# Substitutions in a Strand-and-Helix Binder Against a VgrG Tip Protein

The target is the type VI secretion system tip protein TssI/VgrG from Gammaproteobacteria.

Target sequence: MANSTGLQFTVKVGALPASTFAVVDFQLSEALNQPFALSLNLASALPDVDFGAVLDQPCELMVWYEGILQRRVSGIVSAFAQGDTGFRRTRYQADVRPALWRLGLRTNARIFQAQKPETIIGTLLEESGITDYAFALRHDHAPREYCVQYRESDLAFITRLAAEEGLYFFHEFEEGKHRVVFAD

Starting binder sequence: MKKTITAREPMSRPAIPLLLAFLRSSLFASKEERKALMEKYEEVLASEDDDDDDDSGLKVEFED

A model of the two together, with the target as the first chain:
């Protein structure tokens, strides 16, 4: 048996074998209108895990109770660090964020004309390669004659536009995938 | 509202149902639901040791 309480945390990173890392602990921060943040403290029998096999790779944390999956969180590894090497185990730390987080790394200035807010948001998501998103809108959101992004990140712009329209966003999780949902 | 959950193994048996409840709880949870969960959480902390927040393996924070 893995442990006597029935609680188990597991993690899968990129193409690495599932046995590569054991979860020591995690911290998950979630809020509407923000990309989630997952911090993992990990242990491995390997003292030399290749950073290139981890950075920018898919990462999925799973929480199990008595063999039944209770929660999953999936994203990409935004940071990875090697810590202390003990007798048979090396510690690692990973930050995991949704793909949406990458839009915070790019700053733009541009004008959108005669477009609905959801169309503008979708355009920015698609430009960044994000295709797993959804709109759950109950109200009509009129085309904006002009909508200006001015020397702000794509993420800041999307967040501001959503807020102006009374939208909020959050992530949903499926096996190995995560979807950002914008709703009113 | 921002929810932050910190969890490690081993976790005390009384804290496990709370972890699962906090993981399942929606960002849309009502003020009453959050209060009820936090009260149960504080009971577990009080029953573990004289010290606060140390050995259960679970820490939870809400920010408005």
């Amino acid at each position: 048996m893995a442990n006597s309480t029935g609680l188990q945390f597991t993690v899968k990173v990129g193409a690495l074998p599932a046995s590569t890392f054991a979860v020591v602990d995690f911290q998950l921060s979630e809020a509407l209108n923000q990309p989630f943040a997952l911090s993992l403290n990990l242990a491995s029998a390997l003292p030399d895990v290749d950073f290139g096999a981890v950075l920018d790779q898919p990462c999925e944390l799973m929480v199990w109770y008595e063999g039944i999956l209770q929660r999953r969180v999936s994203g990409i590894v935004s940071a990875f660090a090697q810590g202390d090497t003990g007798f048979r185990r090396t510690r690692y730390q990973a930050d995991v964020r949704p793909a949406l987080w990458r839009l915070g790394l790019r700053t733009n200035a541009r004008i959108f004309q005669a477009q609905k807010p959801e169309t503008i948001i979708g355009t920015l998501l698609e430009e960044s390669g994000i295709t797993d998103y959804a709109f759950a809108l109950r109200h009509d959101h009129a085309p904006r004659e002009y909508c200006v992004q001015y020397r702000e990140s794509d993420l800041a712009f999307i967040t501001r536009l959503a807020a102006e329209e009374g939208l909020y966003f959050f992530h949903e999780f499926e096996e190995g995938k995560h979807r950002v949902v914008f709703a009113d | 509202m921002k929810k932050t959950i910190t969890a490690r193994e081993p976790m005390s048996r009384p804290a496990i149902p709370l972890l699962l409840a906090f993981l399942r709880s929606s960002l849309f949870a009502s003020k009453e639901e959050r209060k009820a969960l936090m009260e149960k959480y504080e009971e577990v902390l009080a029953s573990e040791d004289d010290d606060d927040d140390d050995d259960s393996g679970l820490k939870v924070e809400f920010e408005d």

Structures and binding changes alike are computed, not measured: a structure prediction model judges the interface of each variant.

## M1I, K3I, I16L

Does the mutant with M1I, K3I and I16L bind the target less well than the parent, here the starting design? Yes, it is predicted to bind less well. In the parent, Lys3 on the binder's first strand shares a backbone hydrogen bond and a salt bridge with target Glu30. Ile3 keeps the backbone bond but can offer that acid only greasy contact. Residue 1 grazes the target either way, and Leu16 still covers target Thr5, Leu7 and Tyr65. The three changes came together, so none can be singled out. The parent stays.

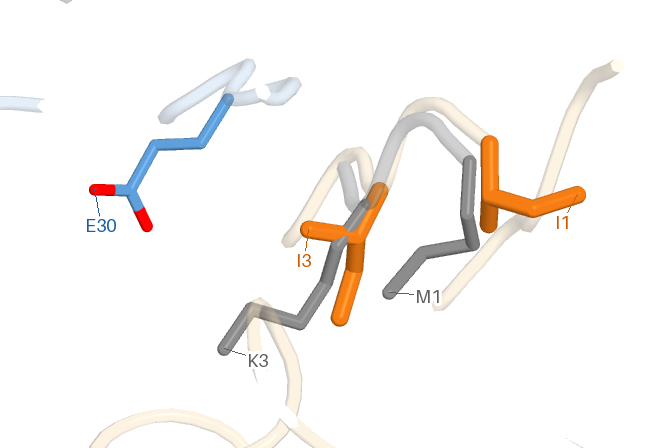
Close-up of K3I and M1I, with the old side chains in gray, the new ones in orange and target Glu30 in blue. The close-ups each come from a single predicted structure, whose polar contacts are dashed; the description keeps to bonds found in a majority of the models.

## E9Q, L27F, F28W

State how E9Q, L27F and F28W together alter the interaction between binder and target. By prediction, they leave it about unaltered. Glu9, late in the strand, bonds through its side chain to the backbone of target Phe9; Gln9 bonds to the backbone of target Leu7 instead. Phe27 loses the loop contacts Leu27 had with target Glu30, Ala31 and Leu32, while Trp28 still rests on Leu32 and Phe170. Glutamine is polar and close to glutamate in size, which may be why it finds a substitute bond. The parent is kept.

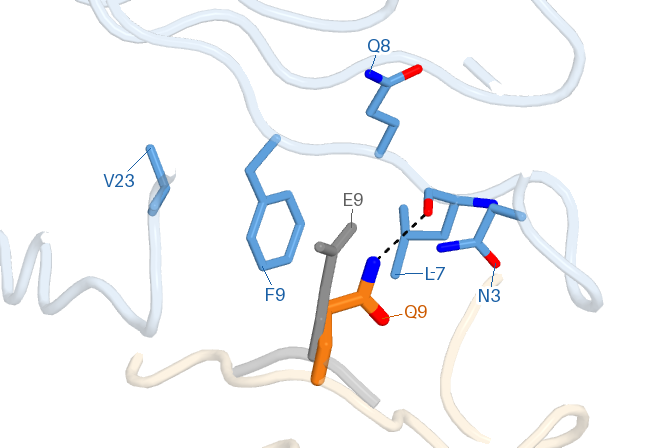
Close-up of E9Q, with target residues Asn3, Leu7, Gln8, Phe9 and Val23.

## I5H, A7R, L23N

Good or bad for binding: I5H, A7R and L23N? Bad, and by a wide margin in the prediction. In the parent, Ile5 and Ala7 pair through their backbones with target Leu28 and Phe26, and Ala7 also nestles against target Phe9 and Phe26. Leu23, on the first helix, covers target Val63 and the chain of Arg71. The mutant has no reliable predicted placement, so its new contacts cannot be read. Probably a large, charged arginine fits poorly where small Ala7 met two aromatic rings, but the trial does not separate the three. The parent remains.

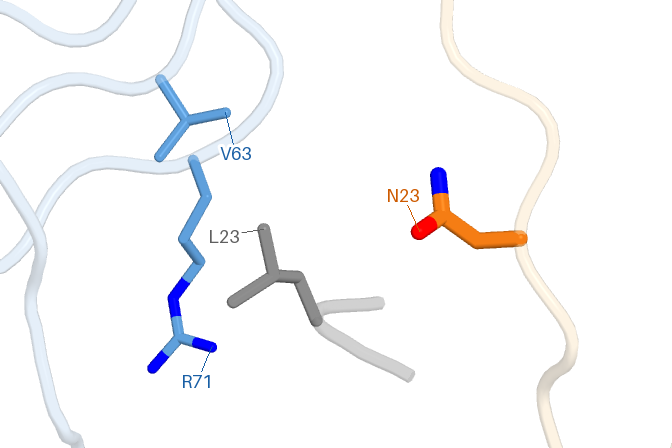
Close-up of L23N, the variant laid onto the earlier design's pose, with target Val63 and Arg71.

## R8Q, L20I, L27F

Could you say whether, after R8Q, L20I and L27F, the binder attaches to the target better than before? No, about as before, according to the model. Gln8 still lies against target Asp25, as Arg8 did. Ile20, on the helix, keeps the parent leucine's contacts with target Tyr65 and Gln70, and Phe27 keeps those with Glu30, Ala31 and Leu32. Leucine and isoleucine are equally greasy and the same size, which plausibly makes that exchange easy. Again the parent goes forward unchanged.

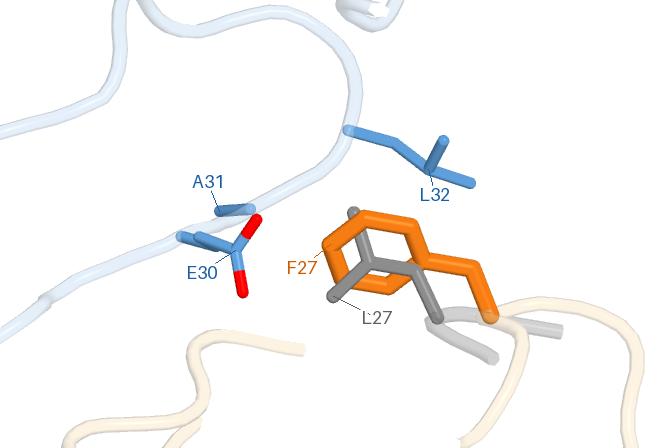
Close-up of L27F, with target Glu30, Ala31 and Leu32.

## K3I, F28D, D52S

After K3I, F28D and D52S, is binding to the target going down? No, it is predicted to stay level. Ile3 again gives up the lysine's salt bridge to target Glu30 while keeping the backbone bond. Asp28 lets go of target Leu32, Tyr168 and Phe170, which Phe28 had touched from its loop. Residue 52 meets no target residue before or after. A new hydrogen bond from the binder's Ser26 to Glu30 may offset part of the loss. The parent holds its place.

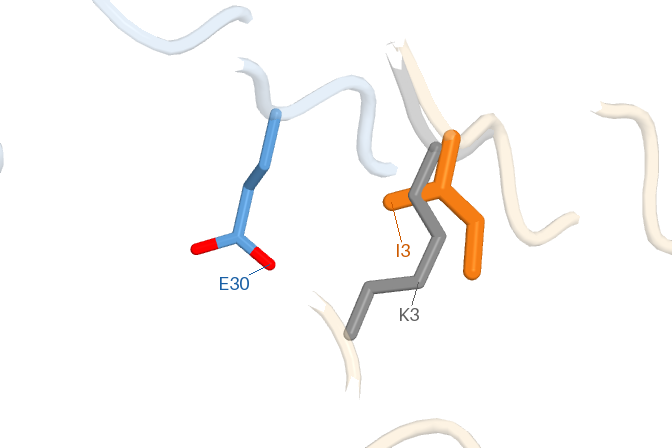
Close-up of K3I, with target Glu30.

## A7S, R13A, L20V

Claim: the mutant with A7S, R13A and L20V binds the target about as well as the parent. True or false? False; it is predicted to bind far worse. Ala7 sits in the strand against target Phe9 and Phe26. Arg13, at the helix, uses its side chain to bond to the backbone of target Ser4 and also covers Thr5, while Leu20 rests on Tyr65 and Gln70. No trustworthy pose emerges for the mutant. Alanine is too short to replace arginine's hydrogen bond, a likely cost, though its share is unknown. The parent is retained.

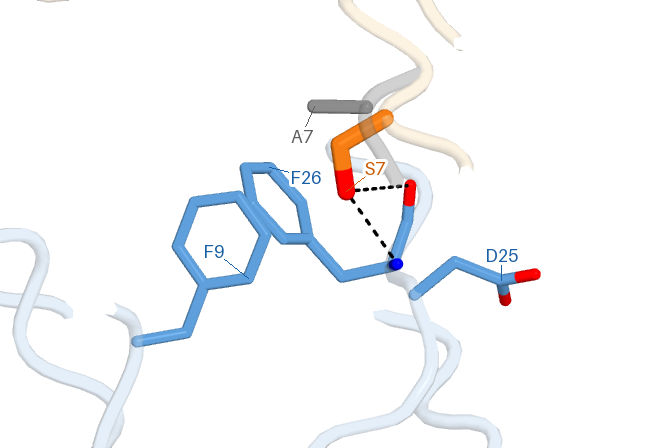
Close-up of A7S, with target Phe9, Asp25 and Phe26.

## A15L, L20I, F28D

Does the mutant with A15L, L20I and F28D bind the target less well than the parent? No, it is predicted to bind better. Residue 15, on the first helix, has no steady target contact as alanine or as leucine. Ile20 keeps its hold on target Tyr65 and Gln70, and Asp28 only grazes Leu32 and Tyr168, where Phe28 had lain against them. Lys3's salt bridge to Glu30 also disappears. The contacts, fewer than before, do not explain the gain. All three substitutions carry forward in a new parent.

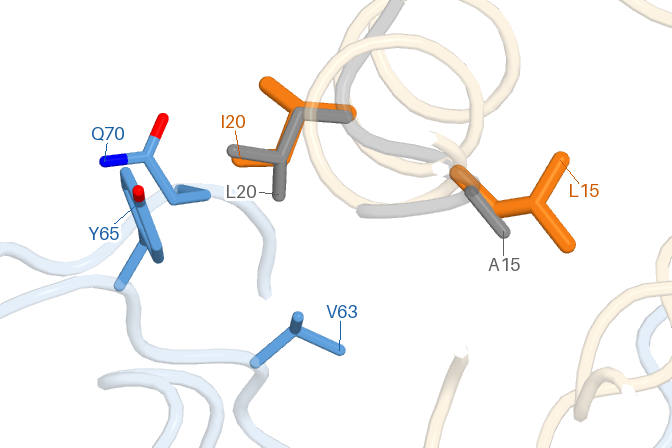
Close-up of L20I and A15L, with target Val63, Tyr65 and Gln70.

## K3Y, A7D, L19S

State how K3Y, A7D and L19S alter the interaction between binder and target. It is greatly diminished in the prediction. The parent's Lys3 pairs by backbone with target Glu30, Ala7 does so with Phe26, and Leu19 presses from the helix onto target Leu7 and Phe9. The mutant's placement is too uncertain to interpret. Asp7 puts a charge beside two phenylalanines, and Ser19 is small and polar where a greasy side chain had been; both probably hurt, in unknown proportion. The parent stands.

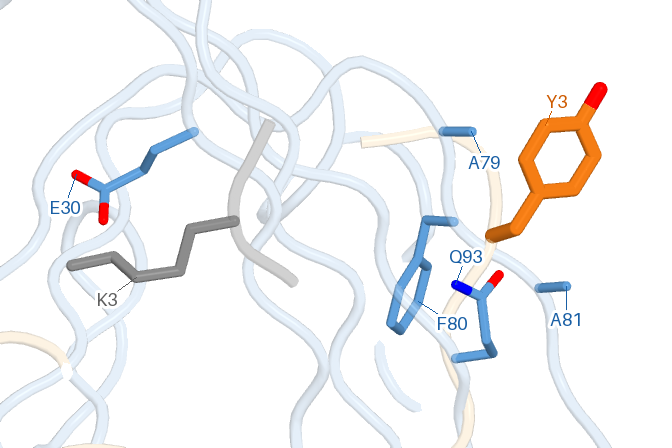
Close-up of K3Y, the variant laid onto the earlier design's pose, with target Glu30, Ala79, Phe80, Ala81 and Gln93.

## K2I, S26P, D50I

Good or bad for binding: K2I, S26P and D50I? Good, the model predicts. Residue 2, near the start of the strand, lies against target Ala31 both as lysine and as isoleucine. Residues 26 and 50, both in loops, have no steady target contact before or after. Isoleucine may suit the small, greasy Ala31 better than a charged lysine does, but the other two changes could contribute just as well. All three are carried forward, so the parent now has Ile2, Pro26 and Ile50.

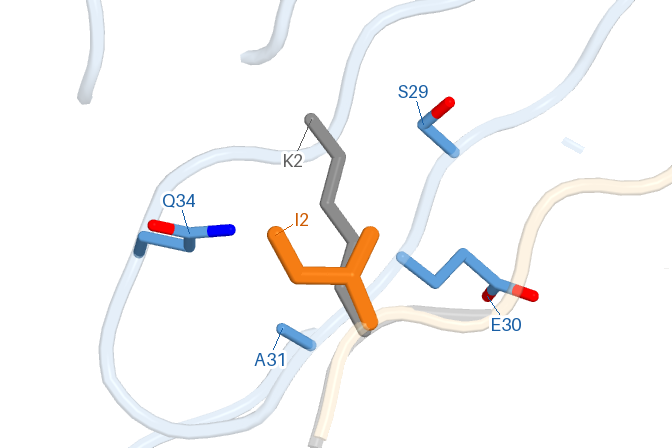
Close-up of K2I, with target Ser29, Glu30, Ala31 and Gln34.

## K3I, R13P, Y41Q

Could you say whether K3I, R13P and Y41Q make the binder attach to the target better than before? No, it is expected to attach less well. Ile3 keeps the backbone bond to target Glu30 and adds side-chain contact. Pro13 only brushes Thr5 and loses the bond Arg13's side chain made to the backbone of Ser4. Residue 41, on the second helix, touches no target residue in either form. Proline also tends to disturb helices, so R13P is a plausible culprit, though not an isolated one. The parent is unchanged.

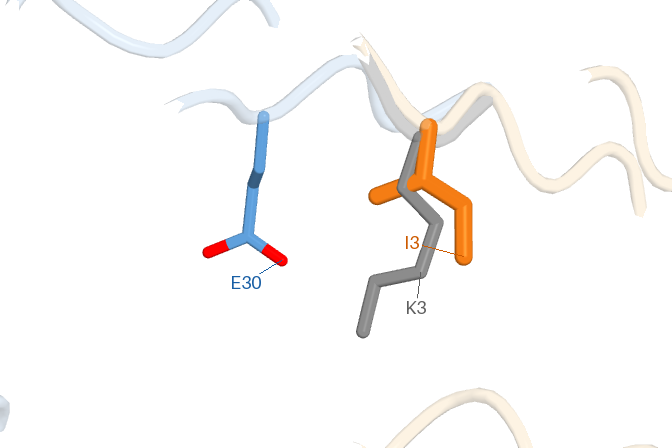
Close-up of K3I, with target Glu30.

## E43R, D51E, D53E

After E43R, D51E and D53E, is binding to the target going down? No, it is predicted to stay level. Residue 43 is on the second helix, and 51 and 53 are in the acidic loop that follows. None has steady target contact before or after, even though E43R reverses a charge. Their distance from the target is probably why so little changes. The parent is kept.

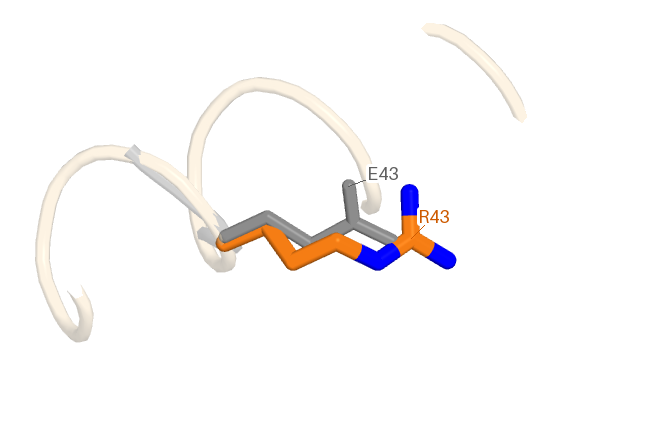
Close-up of E43R, with no target residue close enough to be drawn.

## I5D, E9Q, L27H

Claim: the mutant with I5D, E9Q and L27H binds the target about as well as the parent. True or false? False; the model puts it far worse. Asp5 retains the backbone pairing with target Leu28 but brings a negative charge near target Glu30. Gln9 moves its side-chain bond from the backbone of Gln8 to that of Leu7. His27 keeps Leu32 but loses Glu30 and Ala31. The whole pose shifts, and Arg13 loses its bond to Ser4. Repulsion between the two acids is a likely contributor. The parent remains.

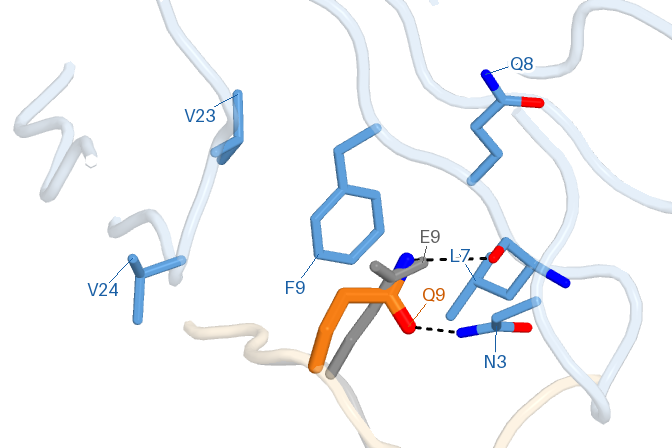
Close-up of E9Q, with target Asn3, Leu7, Gln8, Phe9, Val23 and Val24.

## I2A, K3H, I20Y

Does the mutant with I2A, K3H and I20Y bind the target less well than the parent? Yes, much less well by prediction. Ala2 still meets target Ala31, with a smaller side chain. His3 keeps the backbone bond to Glu30 and adds another hydrogen bond. Tyr20 reaches more of the target than Ile20 did, adding Leu7, Val63 and a bond to the backbone of Trp64. These contacts look richer, so they do not explain the drop. The parent goes on.

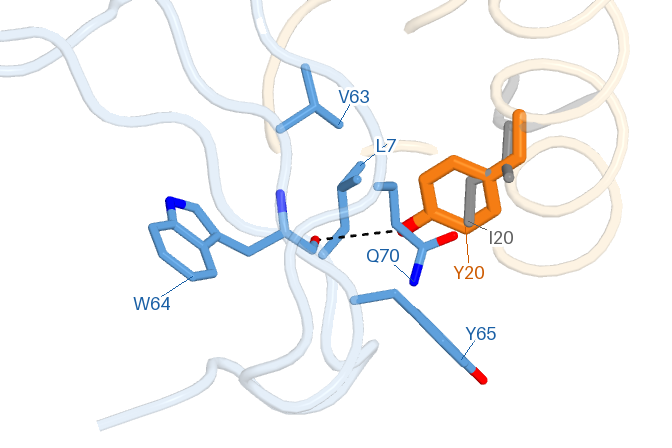
Close-up of I20Y, with target Leu7, Val63, Trp64, Tyr65 and Gln70.

## I5P, L23M, L27R

State how I5P, L23M and L27R alter the interaction between binder and target. It is severely diminished, the model suggests. Ile5 pairs by backbone with target Leu28, Leu23 covers Val63 and Arg71, and Leu27 lies over Glu30, Ala31 and Leu32. In the mutant none of these can be placed with confidence. Proline lacks the backbone hydrogen that strand pairing commonly uses, so I5P is a probable cause among the three. The parent is retained.

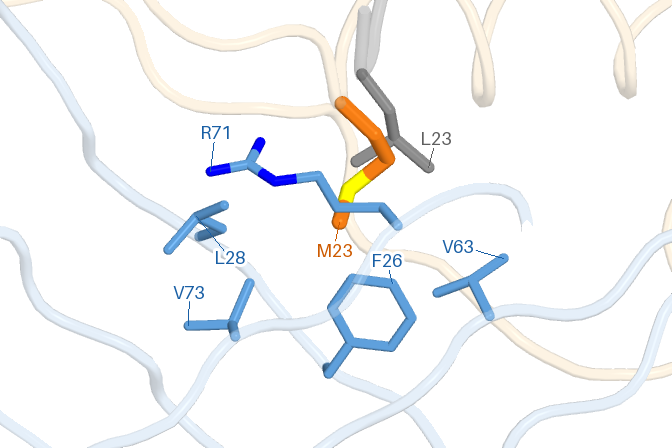
Close-up of L23M, with target Phe26, Leu28, Val63, Arg71 and Val73.

## I2L, R8L, M11W

Good or bad for binding: I2L, R8L and M11W? Bad, according to the prediction. Leu2 spreads over target Ser29 and Glu30 as well as Ala31, and Leu8 still lies against Asp25. Trp11, in the loop before the helix, loses Met11's contact with target Leu7, and Glu9 loses its bond to the backbone of Gln8. Tryptophan's bulk may be too much for that spot, but the changes are not separated. The parent holds.

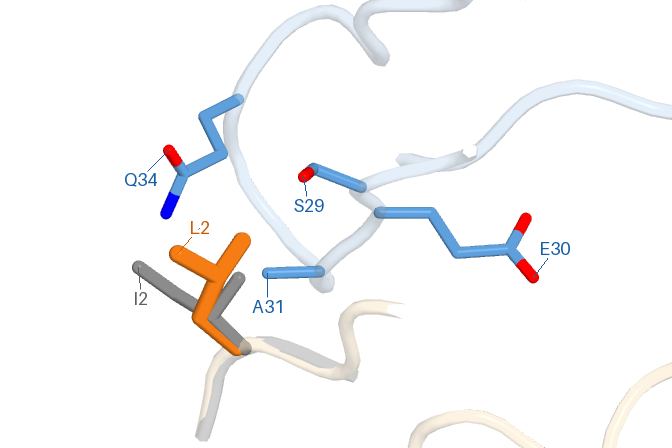
Close-up of I2L, with target Ser29, Glu30, Ala31 and Gln34.

## I2H, T6Y, L23D

Could you say whether I2H, T6Y and L23D make the binder attach to the target better than before? No, far less well, as modelled. The parent has Ile2 on target Ala31, Thr6 hydrogen-bonded to Gln27, and Leu23 against Val63 and Arg71. The mutant yields no dependable pose. Asp23 would set a charge beside greasy Val63, a probable penalty, though three changes share the result. The parent stays.

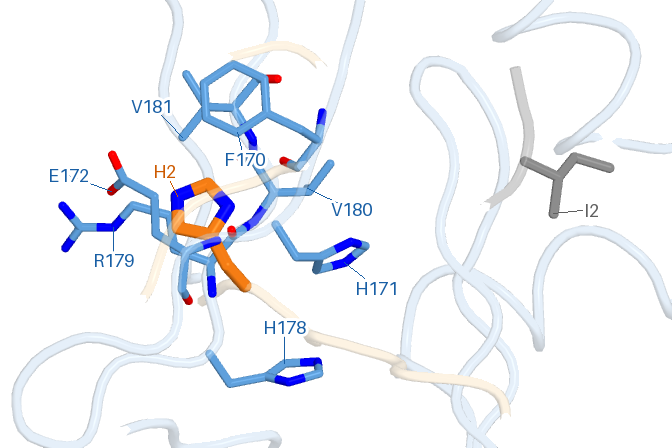
Close-up of I2H, the variant laid onto the earlier design's pose, with target Phe170, His171, Glu172, His178, Arg179, Val180 and Val181.

## R8M, L27F, D28E

After R8M, L27F and D28E, is binding to the target going down? Yes, the prediction has it going down. Met8 still touches target Asp25, but without arginine's positive charge. Phe27 keeps Ala31 and Leu32 and loses Glu30, while Glu28 drops the faint touch Asp28 had on Leu32. Losing the attraction between Arg8 and Asp25 may contribute, yet nothing isolates it. The parent is not replaced.

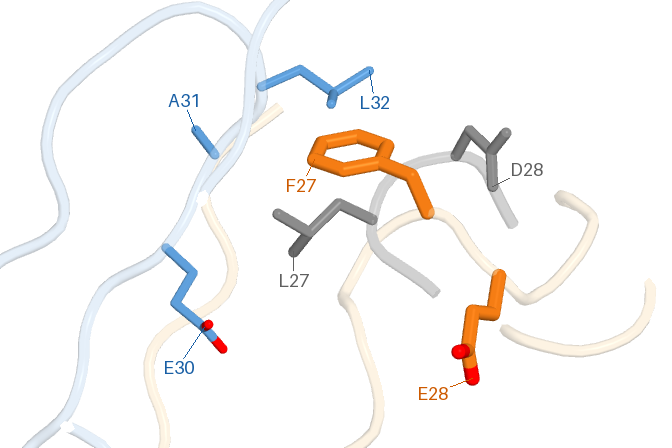
Close-up of L27F and D28E, with target Glu30, Ala31 and Leu32.

## The best design

The best predicted design is the mutant that added K2I, S26P and D50I to A15L, L20I and F28D. It is predicted to bind better than the starting binder.

Final binder sequence: MIKTITAREPMSRPLIPLLIAFLRSPLDASKEERKALMEKYEEVLASEDIDDDDDSGLKVEFED

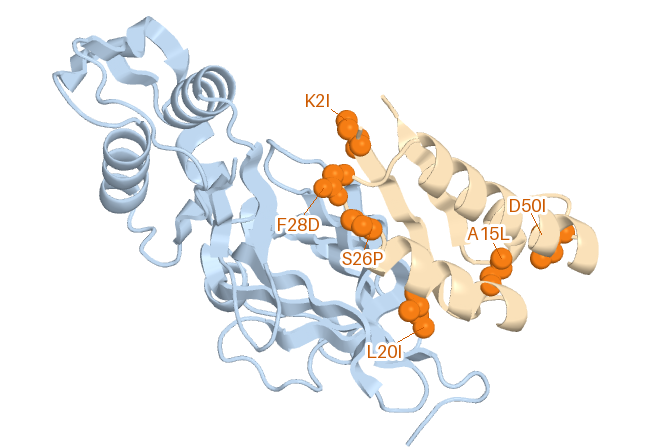
The whole final complex, target pale blue and binder pale orange, with the side chains that differ from the start as orange spheres.

## What this target wants from a binder

The predictions favor a binder strand that pairs with target residues 24 to 30, backed by a greasy helix face. At position 5, keep a strand-friendly, uncharged residue such as isoleucine: histidine, aspartate and proline all appeared in mutants predicted far worse. At position 7, keep alanine, since arginine, serine and aspartate shared that fate beside Phe9 and Phe26. Leucine at 19 and 23 looks equally worth keeping, as every mutant that changed either fell far behind, always in company.

Position 20 accepts leucine or isoleucine; valine and tyrosine came with large losses. Arginine at 13 is favored for its bond to Ser4. Isoleucine at 2 accompanied a gain, while alanine, leucine and histidine there accompanied losses. Position 3 is less clear: isoleucine was level once and worse twice, and tyrosine and histidine sat in much weaker mutants. At 8, glutamine was tolerated, whereas leucine and methionine came with declines, so a polar side chain near Asp25 seems safer.

Position 27 tolerates phenylalanine in some combinations, and 28 does not need an aromatic. Avoid charge or bulk against the phenylalanines, and a negative charge near Glu30. Because substitutions always came in threes, these are leanings rather than proofs, and only experiment can show whether any of these designs binds.